# Substitutions in a minibinder against a fluoroacetyl-CoA-specific thioesterase-like protein

The target is a fluoroacetyl-CoA-specific thioesterase-like domain-containing protein from Actinomycetota.

Target sequence: MTVETGMRGEATLVVTEADTACALGSGDIDVLGTPRLIALCEEATMAALVGSLEANSSSVGMRIRVDHLQPTPVGAQVSAEATLEKIDGRRLTFTVSVSDSGGLVAAGKITRVLIDRDKFMGKCCSTN

Starting minibinder: GEEEYGGLTEREFIERARRFYRRRYRREAVRKLRRLGAEGVDRVRVRVDVVPYEEDDGRREYIIVIRAVLDGRSVFLNPFSLTTPELAEALR

A model of the two together, with the target as the first chain:
């Protein structure tokens, strides 16, 4: 399995009422909530890594810095794309963008960290 | 700053980048839409958005978002990020 810069992934969503800021508790407006948009961006980063990781490996989000630039209404389709641009040890930095039929909705960067599943869950669930 | 933009304001620098990448990516847009089975690909338009991004240490980068638009539908091509010097060099 080889992770290399230039890998790309995408994810698509048709916005439902459950995806709104109002429904998520992150605002009081019935447009695509920023938390759901960020999840869509992370879905795109995960898609970029499909088939590139060892069987007992995965990745977790570490840093998310994304500008949500335009609102998207319920019923509209949004798509996120991610490009892996930097590998620094176990840290993977992606450039992400989100678009709908009206154009650019969001852009930014997401860093994920490669992890061993068993070690990560063991550390998470142990008592200190 | 001013020197990195070659005498342009940031707004002018961004607009030049948008024009450059719009022309630069037309052939790739056509190729991708053909691969996806689209008809009428000669009518494709390329839309480019250039989004300033500032790192925590104050370094400025630009996220380039490129989409192929045909008959009201759009398909993204390739988002990427360039530092100010990298973008200035690309536009030279």

All structures and outcomes here are computational predictions, untested by experiment.

## D49R

Asp49, in the binder's first strand, lay against the target's Leu104. Replacing it with arginine had a neutral predicted effect, and the starting design remained the running best. Arginine kept the same contact, which suggests that this nonpolar neighbor has little preference for either charge.

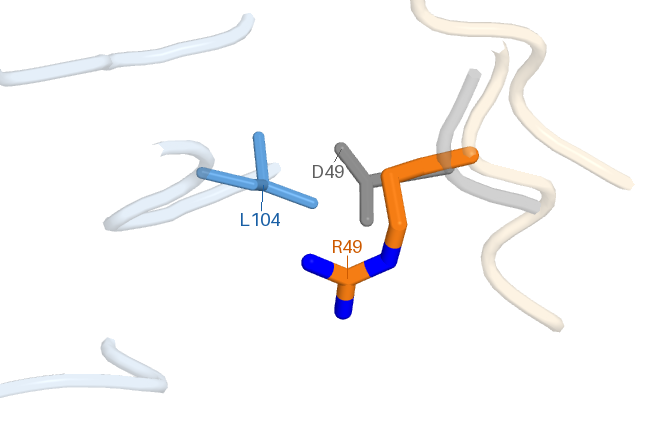
D49R beside Leu104, with the old side chain in gray, the new one in orange and target residues in blue. These views use one predicted model apiece and draw its polar contacts as dashes; the text goes by what most predictions agree on, which may be fewer bonds.

## V51W/D56E

In the first strand, Val51 touched the target's Leu69 and Ala107, while Asp56, in the following loop, formed salt bridges with target Arg63 and Arg65. The pair was computed to make no real difference. Tryptophan kept valine's partners and added a hydrogen bond to target Asp67, but glutamate paired only with Arg63. Gain and loss may have canceled.

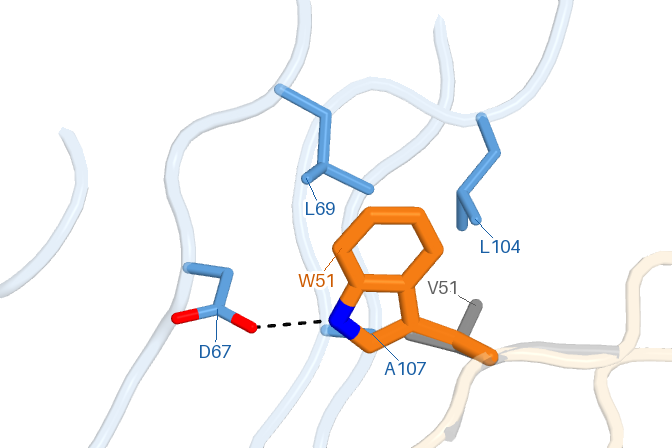
V51W with the target's Asp67, Leu69, Leu104 and Ala107.

## D49Q

This variant put glutamine in place of Asp49, next to target Leu104. The predicted effect was negative. Glutamine kept the contact and hydrogen-bonded to the leucine's backbone, while binder Arg67 lost target Gly103 and contacts shifted along the binder's third strand. Arginine at position 49 had cost the same Gly103 contact harmlessly, so the cause is unclear.

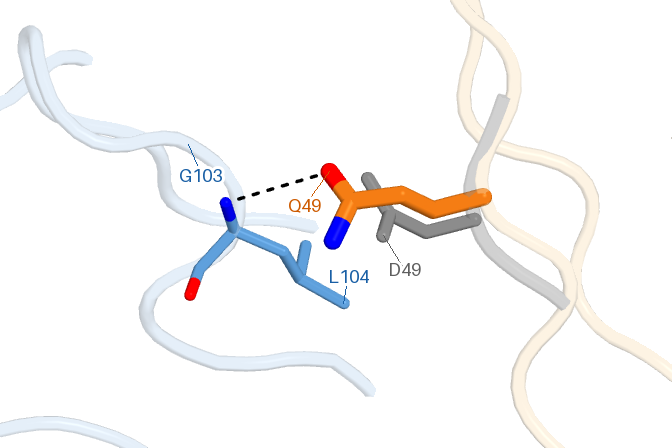
D49Q near the target's Gly103 and Leu104.

## E89R

Glu89 sat in the binder's second helix and made no lasting contact with the target. Arginine there was predicted to stabilize the complex, and this variant became the running best. The new side chain also stayed off the target, so contacts do not explain the gain. An effect on the binder's own fold or overall charge is possible.

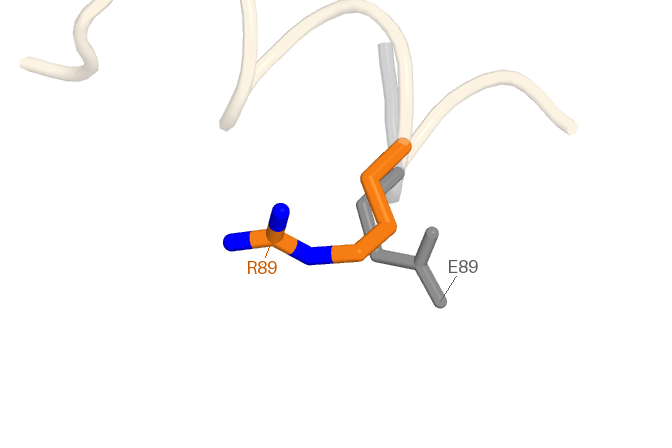
E89R, with no target residue close enough to draw.

## K32L/R59E

Lys32, in the first helix, lay near the like-charged Arg8 of the target, and Arg59, in the second strand, had no regular partner across the interface. Substituting both left the prediction essentially unchanged, and neither was kept. Neither new residue engaged the target. Leucine removed the possible repulsion, which was perhaps weak to begin with.

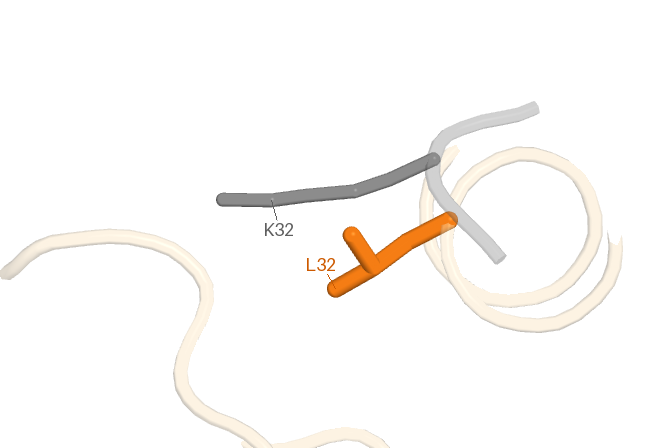
K32L, with no target residue near enough to show.

## Y53E/R67S

Tyr53, in the first strand, hydrogen-bonded to target Arg63 and rested against Arg65, Gly108 and Lys109. The binder's Arg67, in the second strand, touched target Gly103. Together the substitutions were computed to be strongly unfavorable. Glutamate gave up the ring's contacts and sat near the target's negatively charged Asp67, while serine no longer reached the target. Lost packing and charge repulsion probably both mattered.

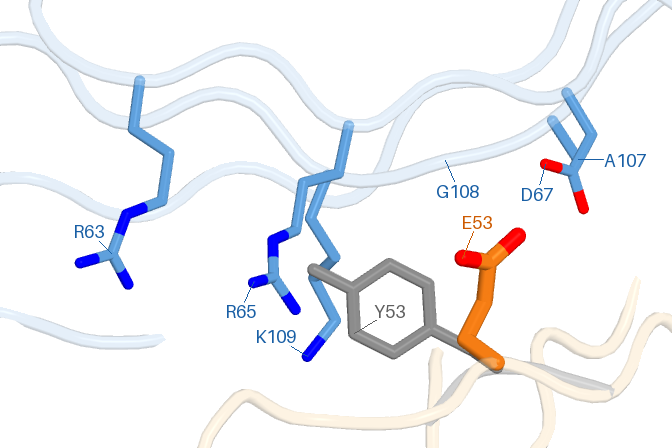
Y53E among target residues including Arg63, Arg65, Asp67 and Lys109.

## E61K/F76N

Glu61, in the second strand, formed a salt bridge with target Lys109. Phe76, in the third, covered the target's Ser79, Ala80, Glu81 and Ser99. This variant was predicted to destabilize the complex. Lys61 put a positive charge beside Lys109, which also lost its bridge to binder Glu55, and the smaller Asn76 touched only Glu81. Either substitution could account for the decline.

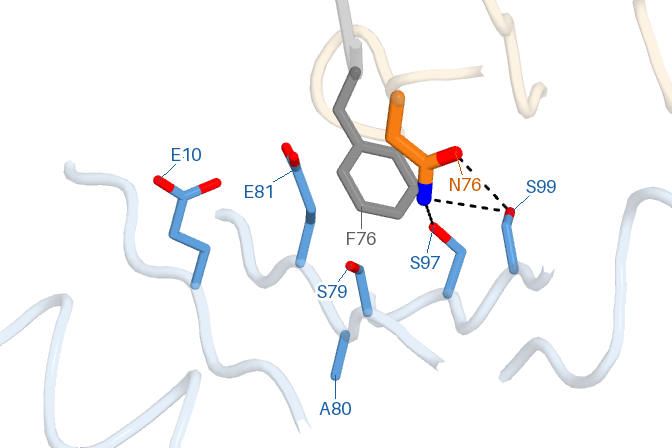
F76N with target residues including Ser79, Ala80, Glu81 and Ser99.

## Y53I/E54V

Here the substitutions replaced Tyr53, with its contacts to target Arg63, Arg65, Gly108 and Lys109, and Glu54, whose backbone hydrogen-bonded to target Arg65. The predicted effect was negative. Valine preserved that backbone bond, but isoleucine only grazed Lys109. Losing the tyrosine is the likelier cause, since a short, branched side chain offers neither its flat surface nor its hydroxyl.

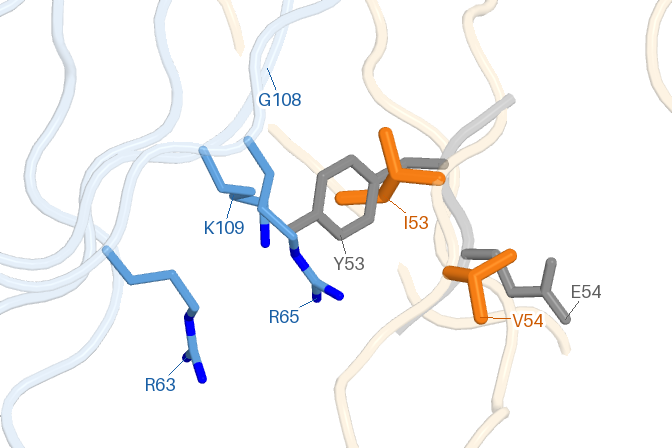
Y53I/E54V beside the target's Arg63, Arg65, Gly108 and Lys109.

## D56S

In the running best, the loop residue Asp56 formed a salt bridge with target Arg63. Serine was computed to be about as favorable and was not carried forward. It lost the bridge and merely brushed target Arg65. That ion pair apparently contributed little, as is common when water competes for the charges.

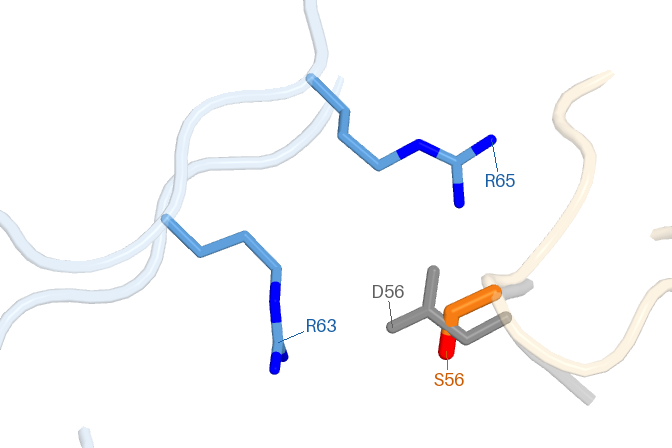
D56S near the target's Arg63 and Arg65.

## P52L

Pro52 lay in the first strand without a persistent target contact. Changing it to leucine was predicted to destabilize the complex. Leucine made only glancing contact with target Asp67, and binder Glu55 switched its salt bridge from target Lys109 to Arg63. Proline's rigidity may have helped hold this strand in position.

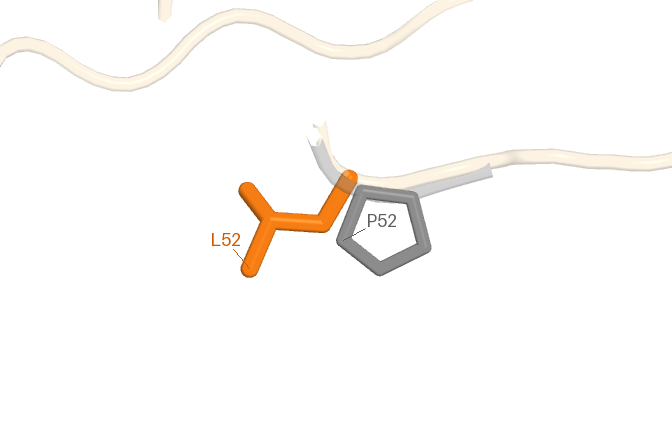
P52L, with no target residue close enough to draw.

## R67L

The binder's Arg67, which touched Gly103 in a target loop, became leucine. The computed result was unfavorable. Leucine kept Gly103 and added target Ser99, and binder Lys32 gained a salt bridge with target Glu10. These added contacts do not explain a loss, though arginine's length or charge may suit this fairly polar area better.

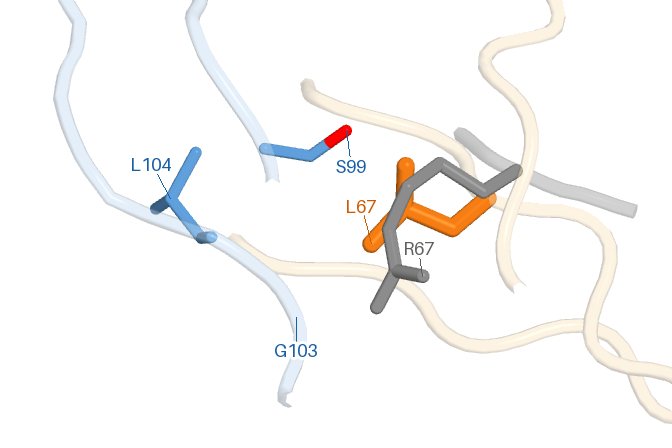
R67L with the target's Ser99, Gly103 and Leu104.

## D49K/P79R

Asp49 lay against target Leu104. Pro79, in the third strand, touched target Glu81 and made a backbone hydrogen bond to Thr83. With both replaced by basic residues, the predicted effect was strongly negative. The binder could no longer be placed reliably on the target. Because position 49 had tolerated arginine, suspicion falls on Arg79, perhaps too long for its site, but it was never tested alone.

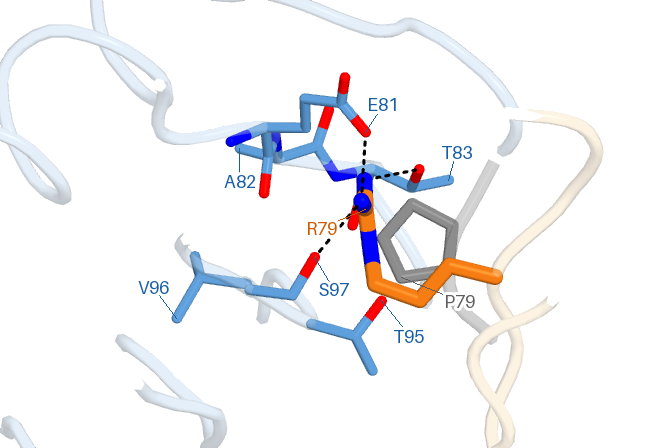
P79R with target residues including Glu81, Thr83, Thr95 and Ser97.

## I63N

The binder's Ile63, in the second strand, nestled against target Thr95, Ala107 and Gly108. Asparagine was predicted to destabilize the complex severely. No dependable binding arrangement emerged. This patch of small residues probably needs a hydrophobic partner, since an amide buried there would shed water with little in return.

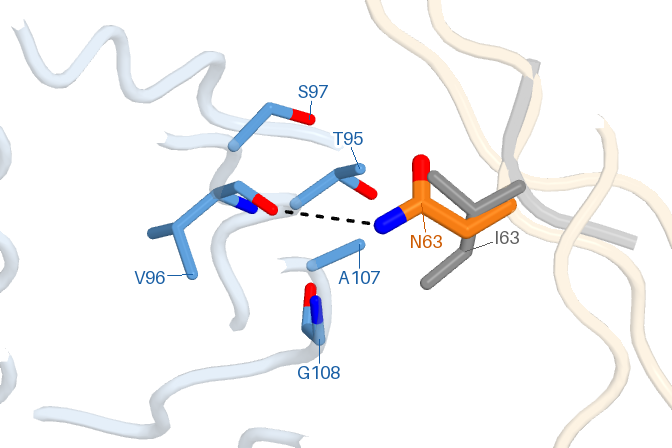
I63N with target residues including Thr95, Ala107 and Gly108.

## V65F/N78Q

The binder's Val65, in the second strand, touched target Ser97 and Leu104, and Asn78, in the third, hydrogen-bonded to and leaned on target Arg8. The combination was computed to be unfavorable. Phenylalanine reached target Thr95, Val96, Ser97 and Ala107, while binder Ile63 lost Thr95 and Ala107, suggesting that the ring crowded it out. Glutamine lost Arg8 and only skimmed target Gly6 and Thr83, which may also have hurt.

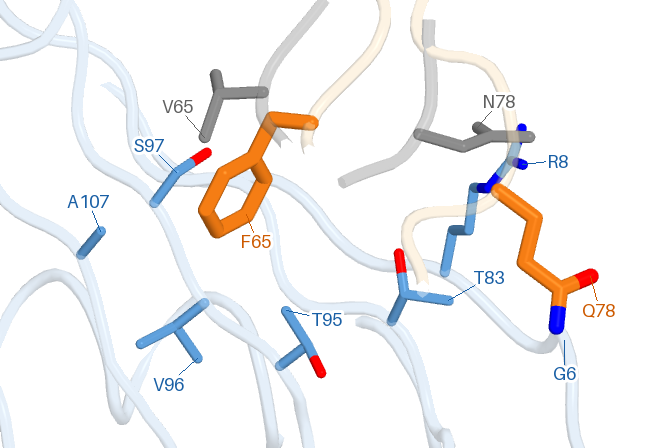
V65F/N78Q with target residues including Arg8, Thr95, Ser97 and Ala107.

## L36Q/P79Q

Leu36, in the first helix, had no regular target contact, while Pro79 met target Glu81 and, through its backbone, Thr83. Glutamine at both positions had a strongly positive predicted effect, and this variant, which retained E89R, became the running best.

Gln36 stayed clear of the target. Gln79 hydrogen-bonded to the backbones of target Glu81 and Thr95, lay against both residues, and also bonded to Thr83 and Ser97. An amide can both donate and accept hydrogen bonds, which suits this hydroxyl-rich surface. That makes Gln79 the likelier source of the gain, although neither substitution was tested alone.

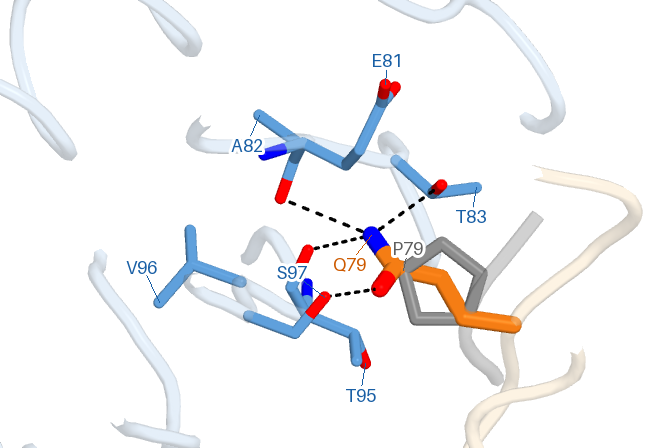
P79Q with target residues including Glu81, Thr83, Thr95 and Ser97.

## R67L with Gln36 and Gln79

In the new running best, binder Arg67 rested against target Ser99. Leucine in this setting was predicted to destabilize the complex. It touched target Gly103 instead, and binder Ile63 lost target Ala107. Since leucine had fared worse in both backgrounds, the preference for arginine seemed independent of the new glutamines.

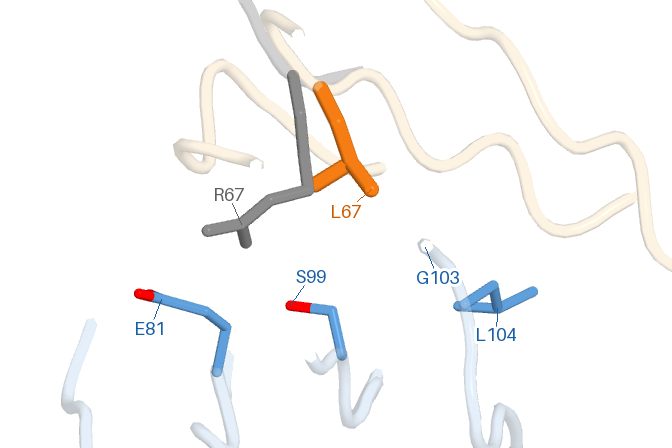
R67L with the target's Glu81, Ser99, Gly103 and Leu104.

## R67A/L77F

This variant replaced binder Arg67, beside target Ser99, and Leu77, a third-strand residue in only faint contact with target Arg8. It was computed to be highly unfavorable. Alanine lost touch with the target. Phe77 made a backbone hydrogen bond to Arg8 and met target Glu81, but its neighbor Phe76 lost both partners. Removing the arginine and disturbing Phe76 may each have contributed.

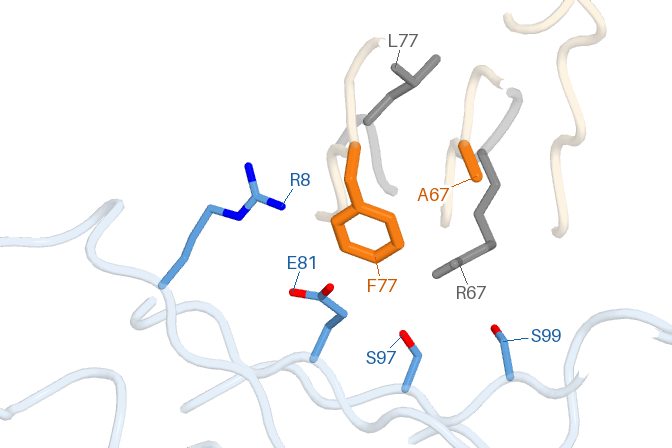
R67A/L77F near the target's Arg8, Glu81, Ser97 and Ser99.

## The final design

The best design carried L36Q, P79Q and E89R. Its interface was modelled with confidence, and its predicted binding was far better than that of the start.

Final minibinder: GEEEYGGLTEREFIERARRFYRRRYRREAVRKLRRQGAEGVDRVRVRVDVVPYEEDDGRREYIIVIRAVLDGRSVFLNQFSLTTPELARALR

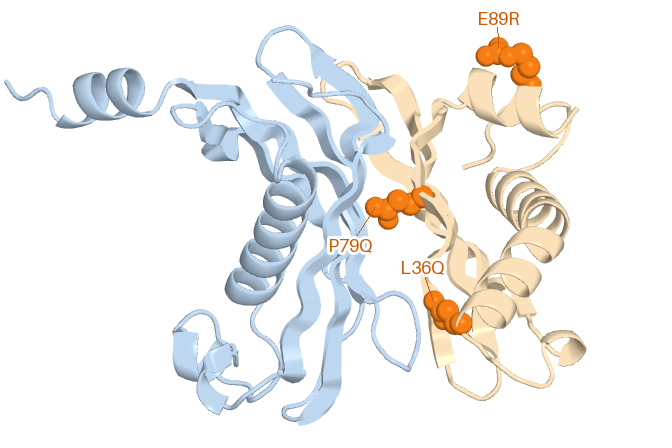
The final complex, with the target in pale blue, the binder in pale orange and the side chains that differ from the start as orange spheres.

## What this target wants from a binder

The predictions favor a binder that lays its strands across the target's strands, with hydrophobic Ile63 over target Ala107 and Gly108 and a compact Val65 beside target Ser97 and Leu104. They also favor aromatic side chains at binder positions 53, against target Arg65 and Lys109, and 76, against target Arg8 and Glu81, though both were changed only in paired substitutions.

Among polar contacts, the predictions favor glutamine at binder position 79, bridging target Glu81, Thr83, Thr95 and Ser97. The same caveat applies to it, to Asn78 at target Arg8, and to the acidic Glu61 facing target Lys109. Binder Arg67 is worth keeping, since every variant without it fared worse, and Pro52 and Arg89 appear helpful without directly holding the target. Position 56 is forgiving, and position 49 accepted arginine but not glutamine.

The predictions argue against a polar residue at binder position 63, extra bulk beside it, the loss of either aromatic ring, and like charges facing target Asp67 or Lys109. New contacts alone were a poor guide, as several variants gained them and were still predicted to bind less well.